The chemical problem on this bacterial PilZ domain-containing protein is how to cover a mixed surface. Leucine, proline and phenylalanine side chains lie among polar backbone groups and charged residues, spread over strands and loops. Burying the greasy parts generally pays, but any polar group buried with them needs a partner to replace its water.

Target sequence: MITSTKERRAFQRMIINAPVTVFQQQQVLEGVCRDLSANGMGIAVAEHQLDVSQPIRVSLATNNNLLPPFEALARIIRVLEEEDGLLLAIEFQSQA

The starting binder is a 117-residue nanobody: QLQLVESGGGLVQAGGSLRLSCTASGSAAIMGWFRQGPGKEREFVASILVSIGNTYYVDSVKGRFTISRDNAKNTLYLQMNSLKSEDTAVYYCAAWTFSGGYLSVHWGKGTRVTVSS

The two are predicted to dock like this:
Amino acid sequence: MITSTKERRAFQRMIINAPVTVFQQQQVLEGVCRDLSANGMGIAVAEHQLDVSQPIRVSLATNNNLLPPFEALARIIRVLEEEDGLLLAIEFQSQA
Amino acid sequence: QLQLVESGGGLVQAGGSLRLSCTASGSAAIMGWFRQGPGKEREFVASILVSIGNTYYVDSVKGRFTISRDNAKNTLYLQMNSLKSEDTAVYYCAAWTFSGGYLSVHWGKGTRVTVSS
Repeated sequence: MITSTKERRAFQRMIINAPVTVFQQQQVLEGVCRDLSANGMGIAVAEHQLDVSQPIRVSLATNNNLLPPFEALARIIRVLEEEDGLLLAIEFQSQA
Repeated sequence: QLQLVESGGGLVQAGGSLRLSCTASGSAAIMGWFRQGPGKEREFVASILVSIGNTYYVDSVKGRFTISRDNAKNTLYLQMNSLKSEDTAVYYCAAWTFSGGYLSVHWGKGTRVTVSS
């Protein structure tokens, strides 16, 4: 089971481009999920005016084949500049 | 390779309950249940973010189905209550993993649920 990552890369390489919606209070920001881990997500956006000190809610739509629908609270841990916009690095939150 | 083995399907009368189980051979970031009814495409039922336990359901099963996970047993569950004839389907366990920056989806073989009127 554990040593076949090379074969997986040959058959299963996919760039995640799943549309996501980010909510903060009254703000709504559309973005694209670039990566997903057990603990968080990278979201590409053209711009952001979110308050990085406040939690967000992330929602993924139901009609894509890359990921199942899901929704979670998160905090922003980093905002990185890219050539075409920004990458939000977020960490999913357990309810405090 | 991540292996998923479902169990718990069977024949049940409408209004009844079943609990599906799915044992995974490894870790996943997201797990979920999908189903495929006769002559239909596979549809989403429920998902869980493994690290924090957040769940999400398709509207038609909200209030009736509960997804959960036992981390110690690496087992995903779907408790199905108040079953209806339209719930008749083959139910599939699915898991999403990331390795080396690549997304992989893994499917079980499915377990059949038949709801009789």

Numbering runs sequentially along each chain, without an antibody scheme. All structures and outcomes here are computed predictions, plausible but untested by experiment. Each step edits the best design so far, which I call the parent sequence.

Relative to the starting sequence, p.Leu49Arg is predicted to make a poorer binder. The binder's Leu49 rests against target Phe92, while the arginine variant cannot be placed reliably. A charge probably sits badly beside that nonpolar patch, and leucine stays.

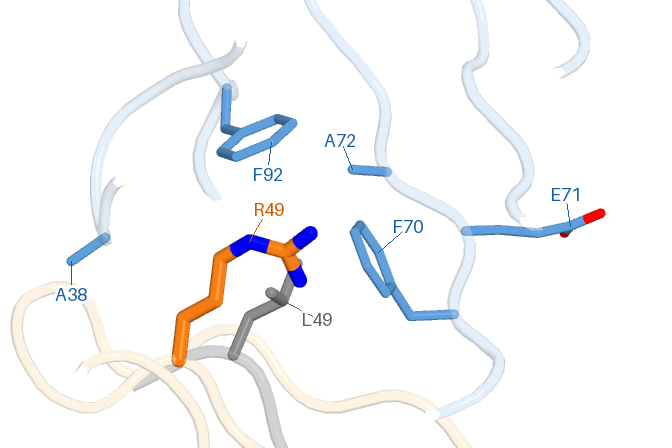
The p.Leu49Arg edit near target Phe70, Ala72 and Phe92, with the old side chain gray, the new one orange and target residues blue. Only one of the repeated predictions is pictured each time, with dashes for its possible hydrogen bonds; the text counts only contacts that most of the models share.

With p.Ile52Leu, modelled association is disfavored relative to the parent sequence. The binder's Ile52 also touches target Phe92, and leucine gives no dependable pose. The two are isomers, so the difference presumably lies in shape.

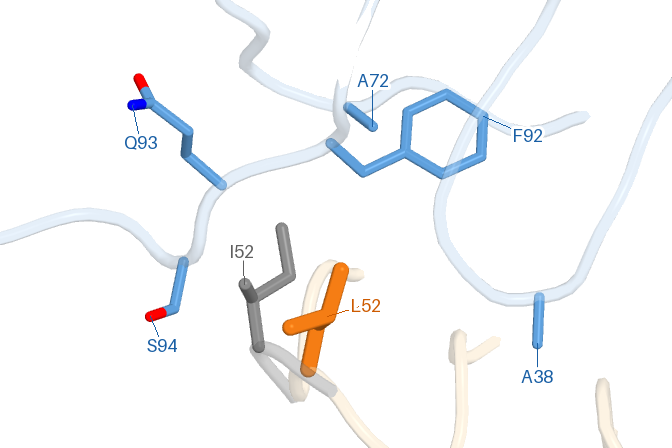
The p.Ile52Leu edit beside target Phe92, Gln93 and Ser94.

The predicted change in binding for p.Ile52Tyr is a large increase. Tyrosine keeps target Phe92, reaches Asn39, Gln93 and Ser94, hydrogen-bonds to Asn39 and pairs backbone to backbone with Gln95. The pose shifts: binder Asn54 gains bonds to the target backbone at Leu73 and Gln93, while binder Ser51 lets go of target Ala38. A broad ring with a polar tip seems to suit this partly polar spot. The edit is kept.

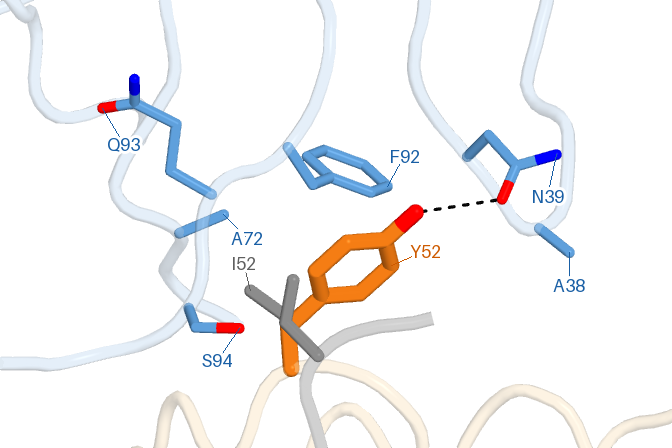
The p.Ile52Tyr edit with target Asn39, Phe92, Gln93 and Ser94.

Computed against the new parent sequence, p.Phe98Leu is strongly negative for binding. The binder's Phe98 lies across target Leu36, Ser37 and Ala38; with leucine, no convincing complex emerges. The flat ring likely covers ground that a smaller, branched group cannot.

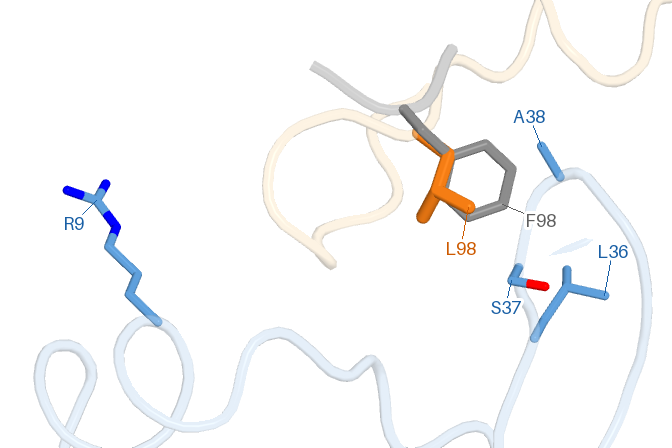
The p.Phe98Leu edit near target Leu36, Ser37 and Ala38.

In predicted binding, p.Trp96Leu leaves the nanobody far inferior to the parent sequence. Its Trp96 contacts target Leu67 and Pro68 and hydrogen-bonds to the Leu66 backbone. The leucine variant has no trustworthy pose, perhaps because too much ring surface is gone.

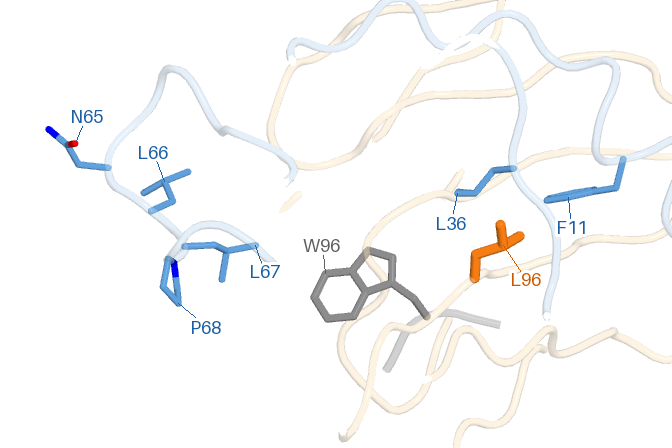
The p.Trp96Leu edit beside target Leu66, Leu67 and Pro68.

Compared with the parent sequence, p.Gly101Leu is expected to give an equivalent binder. Glycine only grazes target Gln12, whereas leucine leans on Phe11 and Gln12. The added contact brings no clear benefit, so glycine stays.

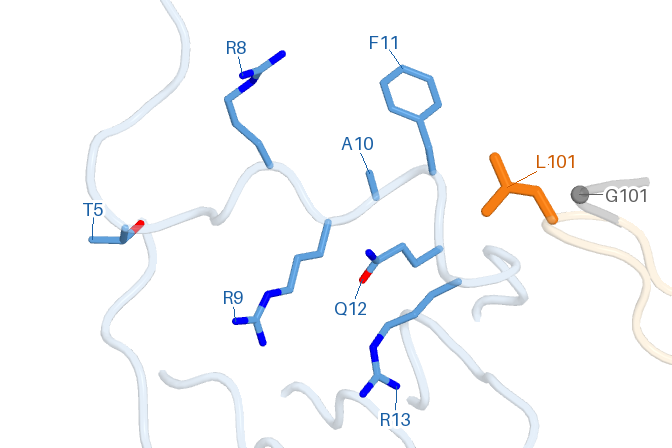
The p.Gly101Leu edit with target Phe11, Gln12 and Arg13.

For the binder carrying p.Ala29Leu, predicted association is favored over the parent sequence. Alanine scarcely reaches target Ala38, but leucine settles against it, plausibly filling spare room. Binder Ile30 regains target Pro68 and binder Phe98 picks up Gln12 and Arg13, although a few contacts go, including the bond from binder Tyr52 to target Asn39. Leu29 is carried forward.

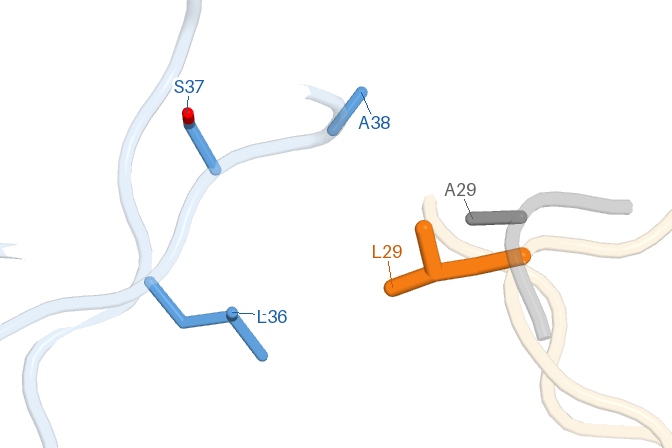
The p.Ala29Leu edit next to target Leu36, Ser37 and Ala38.

For p.Tyr56Phe, the computed change in binding is essentially nil. Either ring lies on target Pro69, Phe70 and Glu71, which suggests that the hydroxyl adds little. The parent sequence keeps tyrosine.

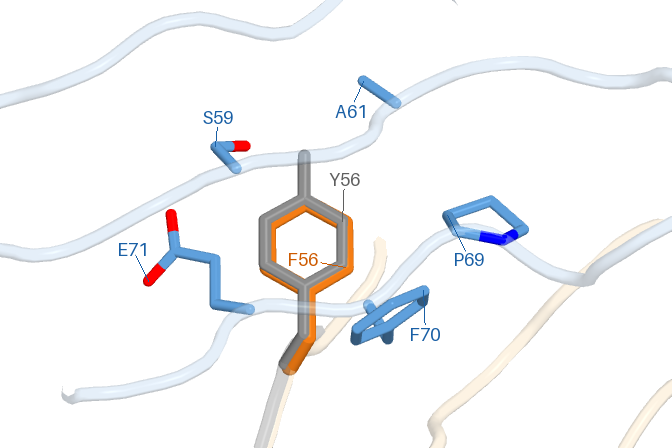
The p.Tyr56Phe edit by target Pro69, Phe70 and Glu71.

Modelled against the parent sequence, p.Ser47Val comes out sharply negative for binding. The binder's Ser47 hydrogen-bonds to the backbone of target Pro69, and the valine variant finds no reliable placement. Either the lost hydroxyl or the added bulk could be responsible.

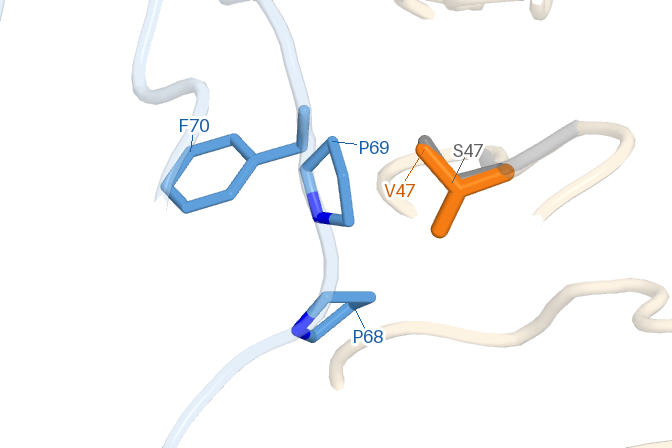
The p.Ser47Val variant laid onto the earlier pose, with target Pro68, Pro69 and Phe70.

As a binder, p.Gly53Ser/p.Gly101Asn is predicted to be superior to the parent sequence. Binder position 53 only brushes target Gln95, before and after. At 101, a backbone bond to target Gln12 gives way to asparagine resting on Arg13 and bonding to its backbone, while binder Phe98 loses target Met14. The contacts point toward Asn101, but neither edit is tested alone, and both are kept.

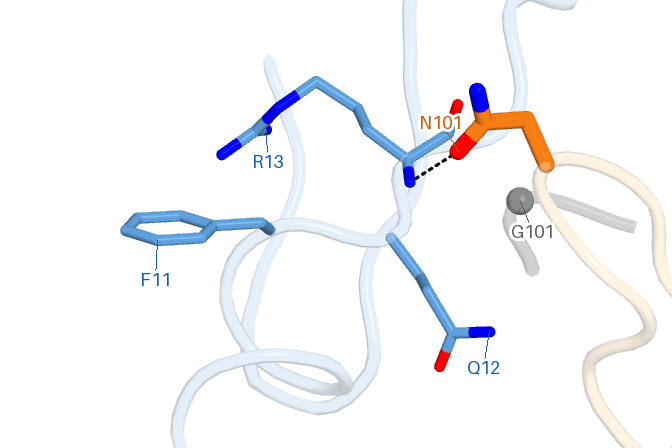
The p.Gly101Asn edit with target Phe11, Gln12 and Arg13.

Relative to this parent sequence, p.Trp96Tyr makes a comparable binder in the model. Tryptophan by now contacts just target Pro68, while tyrosine touches Leu66, Leu67 and Pro68. Given the leucine result, an aromatic ring seems to be what matters. Trp96 remains.

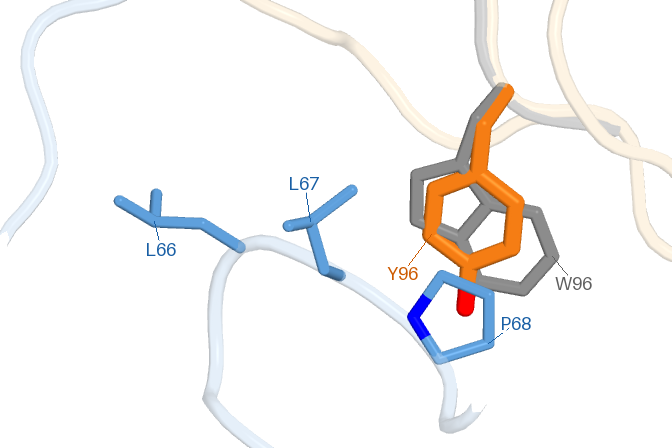
The p.Trp96Tyr edit beside target Leu66, Leu67 and Pro68.

With p.Asn54Lys, computed association is heavily disfavored relative to the parent sequence. The binder's Asn54 sits on target Ala72 and bonds to the Leu73 and Gln93 backbones; lysine yields no credible pose. A long cation may be hard to accommodate so near target Arg57.

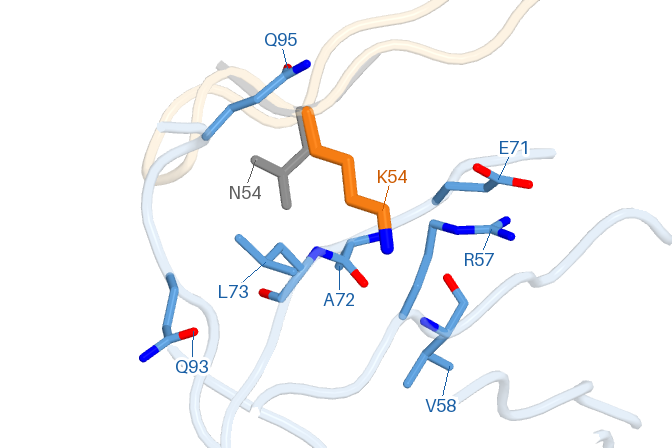
The p.Asn54Lys variant laid onto the earlier pose, with target Arg57, Ala72, Leu73 and Gln93.

The predicted change for p.Asn54Arg/p.Thr55Arg is a large decrease in binding. Binder Arg54 lies along target Glu71, Ala72 and Leu73 and forms a salt bridge with Glu71, but approaches the like-charged Arg57. Binder position 55 stays marginal, and binder Tyr52, Gly100 and Asn101 all lose hydrogen bonds. Repulsion would fit the lysine result, though the two edits cannot be separated.

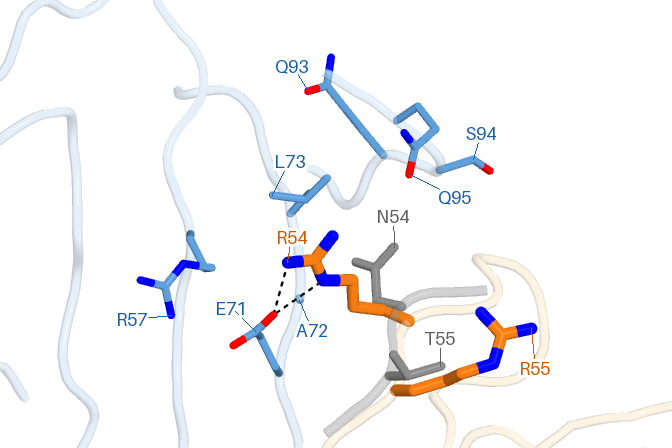
The p.Asn54Arg/p.Thr55Arg edits near target Arg57, Glu71 and Leu73.

Computed against the parent sequence, p.Asn54Val is flat for binding. Valine gives up asparagine's hydrogen bonds but fits against target Glu71, Ala72 and Leu73, while binder Leu49 and Tyr52 gain contacts. Packing can apparently stand in for those bonds, leaving charge or length as the likelier trouble with lysine and arginine. Asn54 is retained.

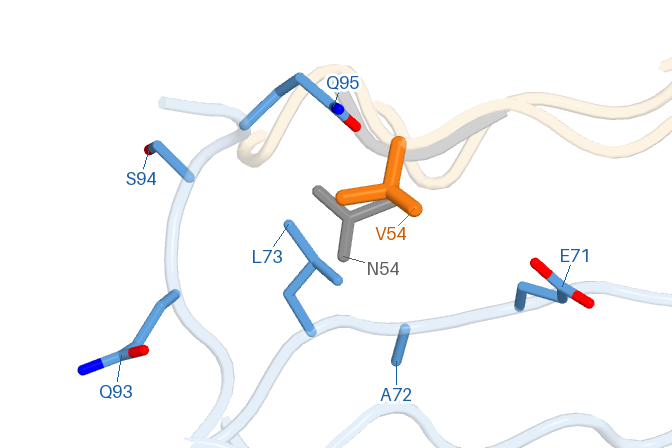
The p.Asn54Val edit along target Glu71, Ala72 and Leu73.

In expected binding, p.Leu103Tyr makes the nanobody far inferior to the parent sequence. Leucine touches target Met14 and Leu67, whereas tyrosine meets Leu66 instead. Binder Asn101 loses its hold on target Arg13, and binder Leu29 loses Leu36, so the larger ring may push its neighbors out of position.

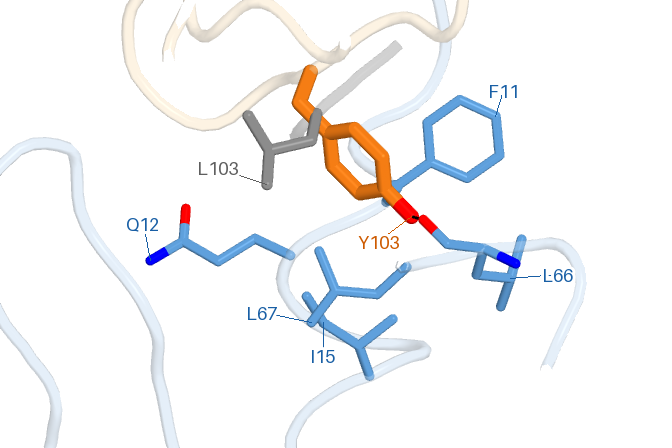
The p.Leu103Tyr edit, with the old binder laid onto the new pose, near target Phe11, Leu66 and Leu67.

Relative to the parent sequence, p.Ser47Ala is predicted to make a much poorer binder. Alanine lacks the hydroxyl for bonding to the backbone of target Pro69, and its pose is uncertain. Since smaller and bulkier replacements both suffer, the missing hydrogen bond is the simplest explanation.

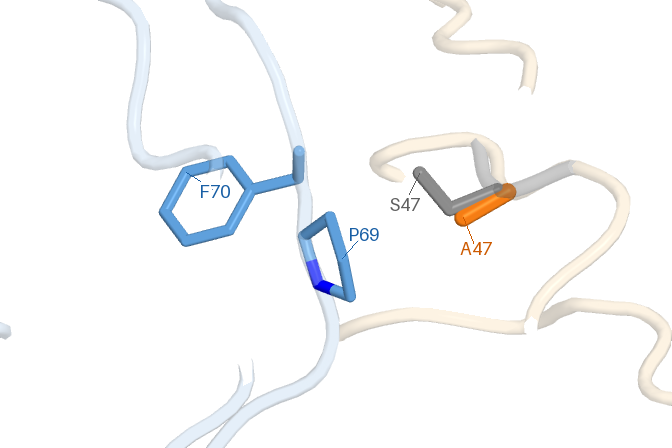
The p.Ser47Ala variant laid onto the earlier pose, with target Pro69 and Phe70.

For the binder carrying p.Tyr52Ile/p.Asn101Gly, modelled association is strongly disfavored relative to the parent sequence. Both edits restore starting residues. Isoleucine keeps target Phe92 but loses Gln93, Ser94 and Gln95, and glycine gives up Arg13. Binder Ser51 recovers target Ala38, evidently without compensating. This agrees with the earlier gain from tyrosine, but does not isolate the share of Asn101.

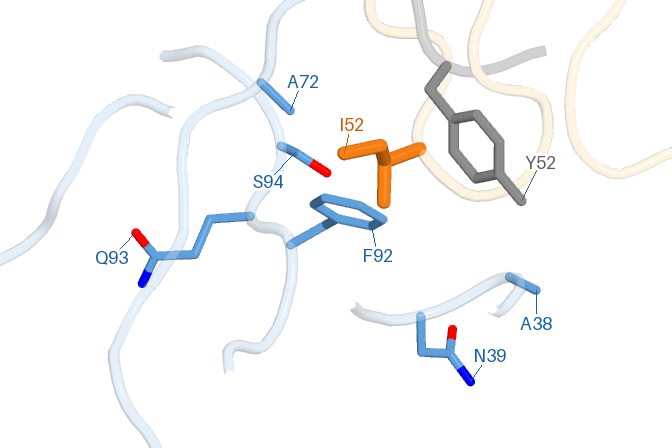
The p.Tyr52Ile edit beside target Phe92, Gln93 and Ser94.

The computed change in binding for p.Leu29Asn/p.Gly100Val is a decrease. Binder Asn29 loses target Leu36 and hardly meets Ala38, while binder Val100 touches target Gln12 without glycine's backbone bond. Binder Phe98 trades target Gln12 and Arg13 for Leu36 and Leu67, and binder Asn101 loses its bond to Arg13. Reduced nonpolar contact, a less flexible loop or both could be the cause, and neither edit is kept.

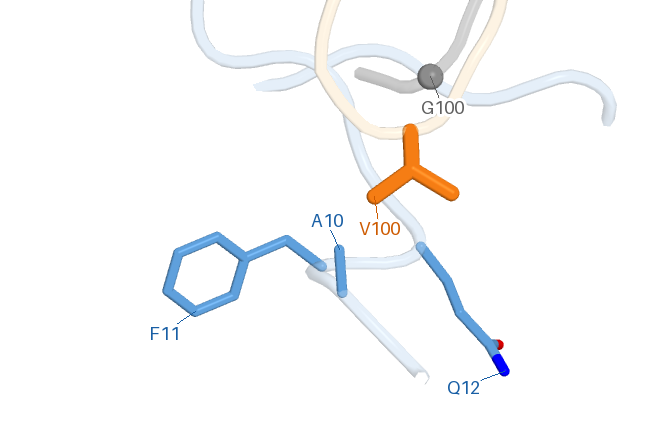
The p.Gly100Val edit near target Ala10, Phe11 and Gln12.

The best design overall carries p.Ala29Leu/p.Ile52Tyr/p.Gly53Ser/p.Gly101Asn. It is predicted to bind far better than the start, with a confidently modelled interface.

Its sequence: QLQLVESGGGLVQAGGSLRLSCTASGSALIMGWFRQGPGKEREFVASILVSYSNTYYVDSVKGRFTISRDNAKNTLYLQMNSLKSEDTAVYYCAAWTFSGNYLSVHWGKGTRVTVSS

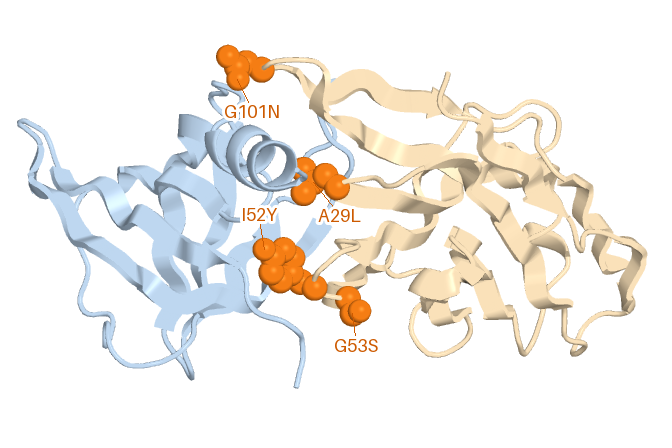
The whole final complex, with the target pale blue, the binder pale orange and side chains that differ from the start as orange spheres.

For this target, the predictions favor aromatic and aliphatic packing secured by hydrogen bonds to the target's backbone. Along target Pro68 to Glu71, they favor a small hydroxyl at binder position 47 and rings at 56 and 96, where phenylalanine and tyrosine respectively are tolerated substitutes. Binder Ile30, Phe34 and Phe44 also line this stretch but are untested. Around target Phe92, the preferred binder residues are Leu49 and especially Tyr52. Near target Ala38, they are Leu29 and Phe98. Toward target Gln12 to Met14, they are Gly100, Asn101 and Leu103, though the evidence for Gly100 and Asn101 comes from paired edits, the latter arriving with Ser53.

Binder position 54 accepts a compact, neutral asparagine or valine. The predictions argue against positive charge at 49 or 54, removing the hydroxyl at 47, leucine at 52, 96 or 98, and tyrosine at 103. A new contact, even a salt bridge, should be weighed against what the rest of the interface loses.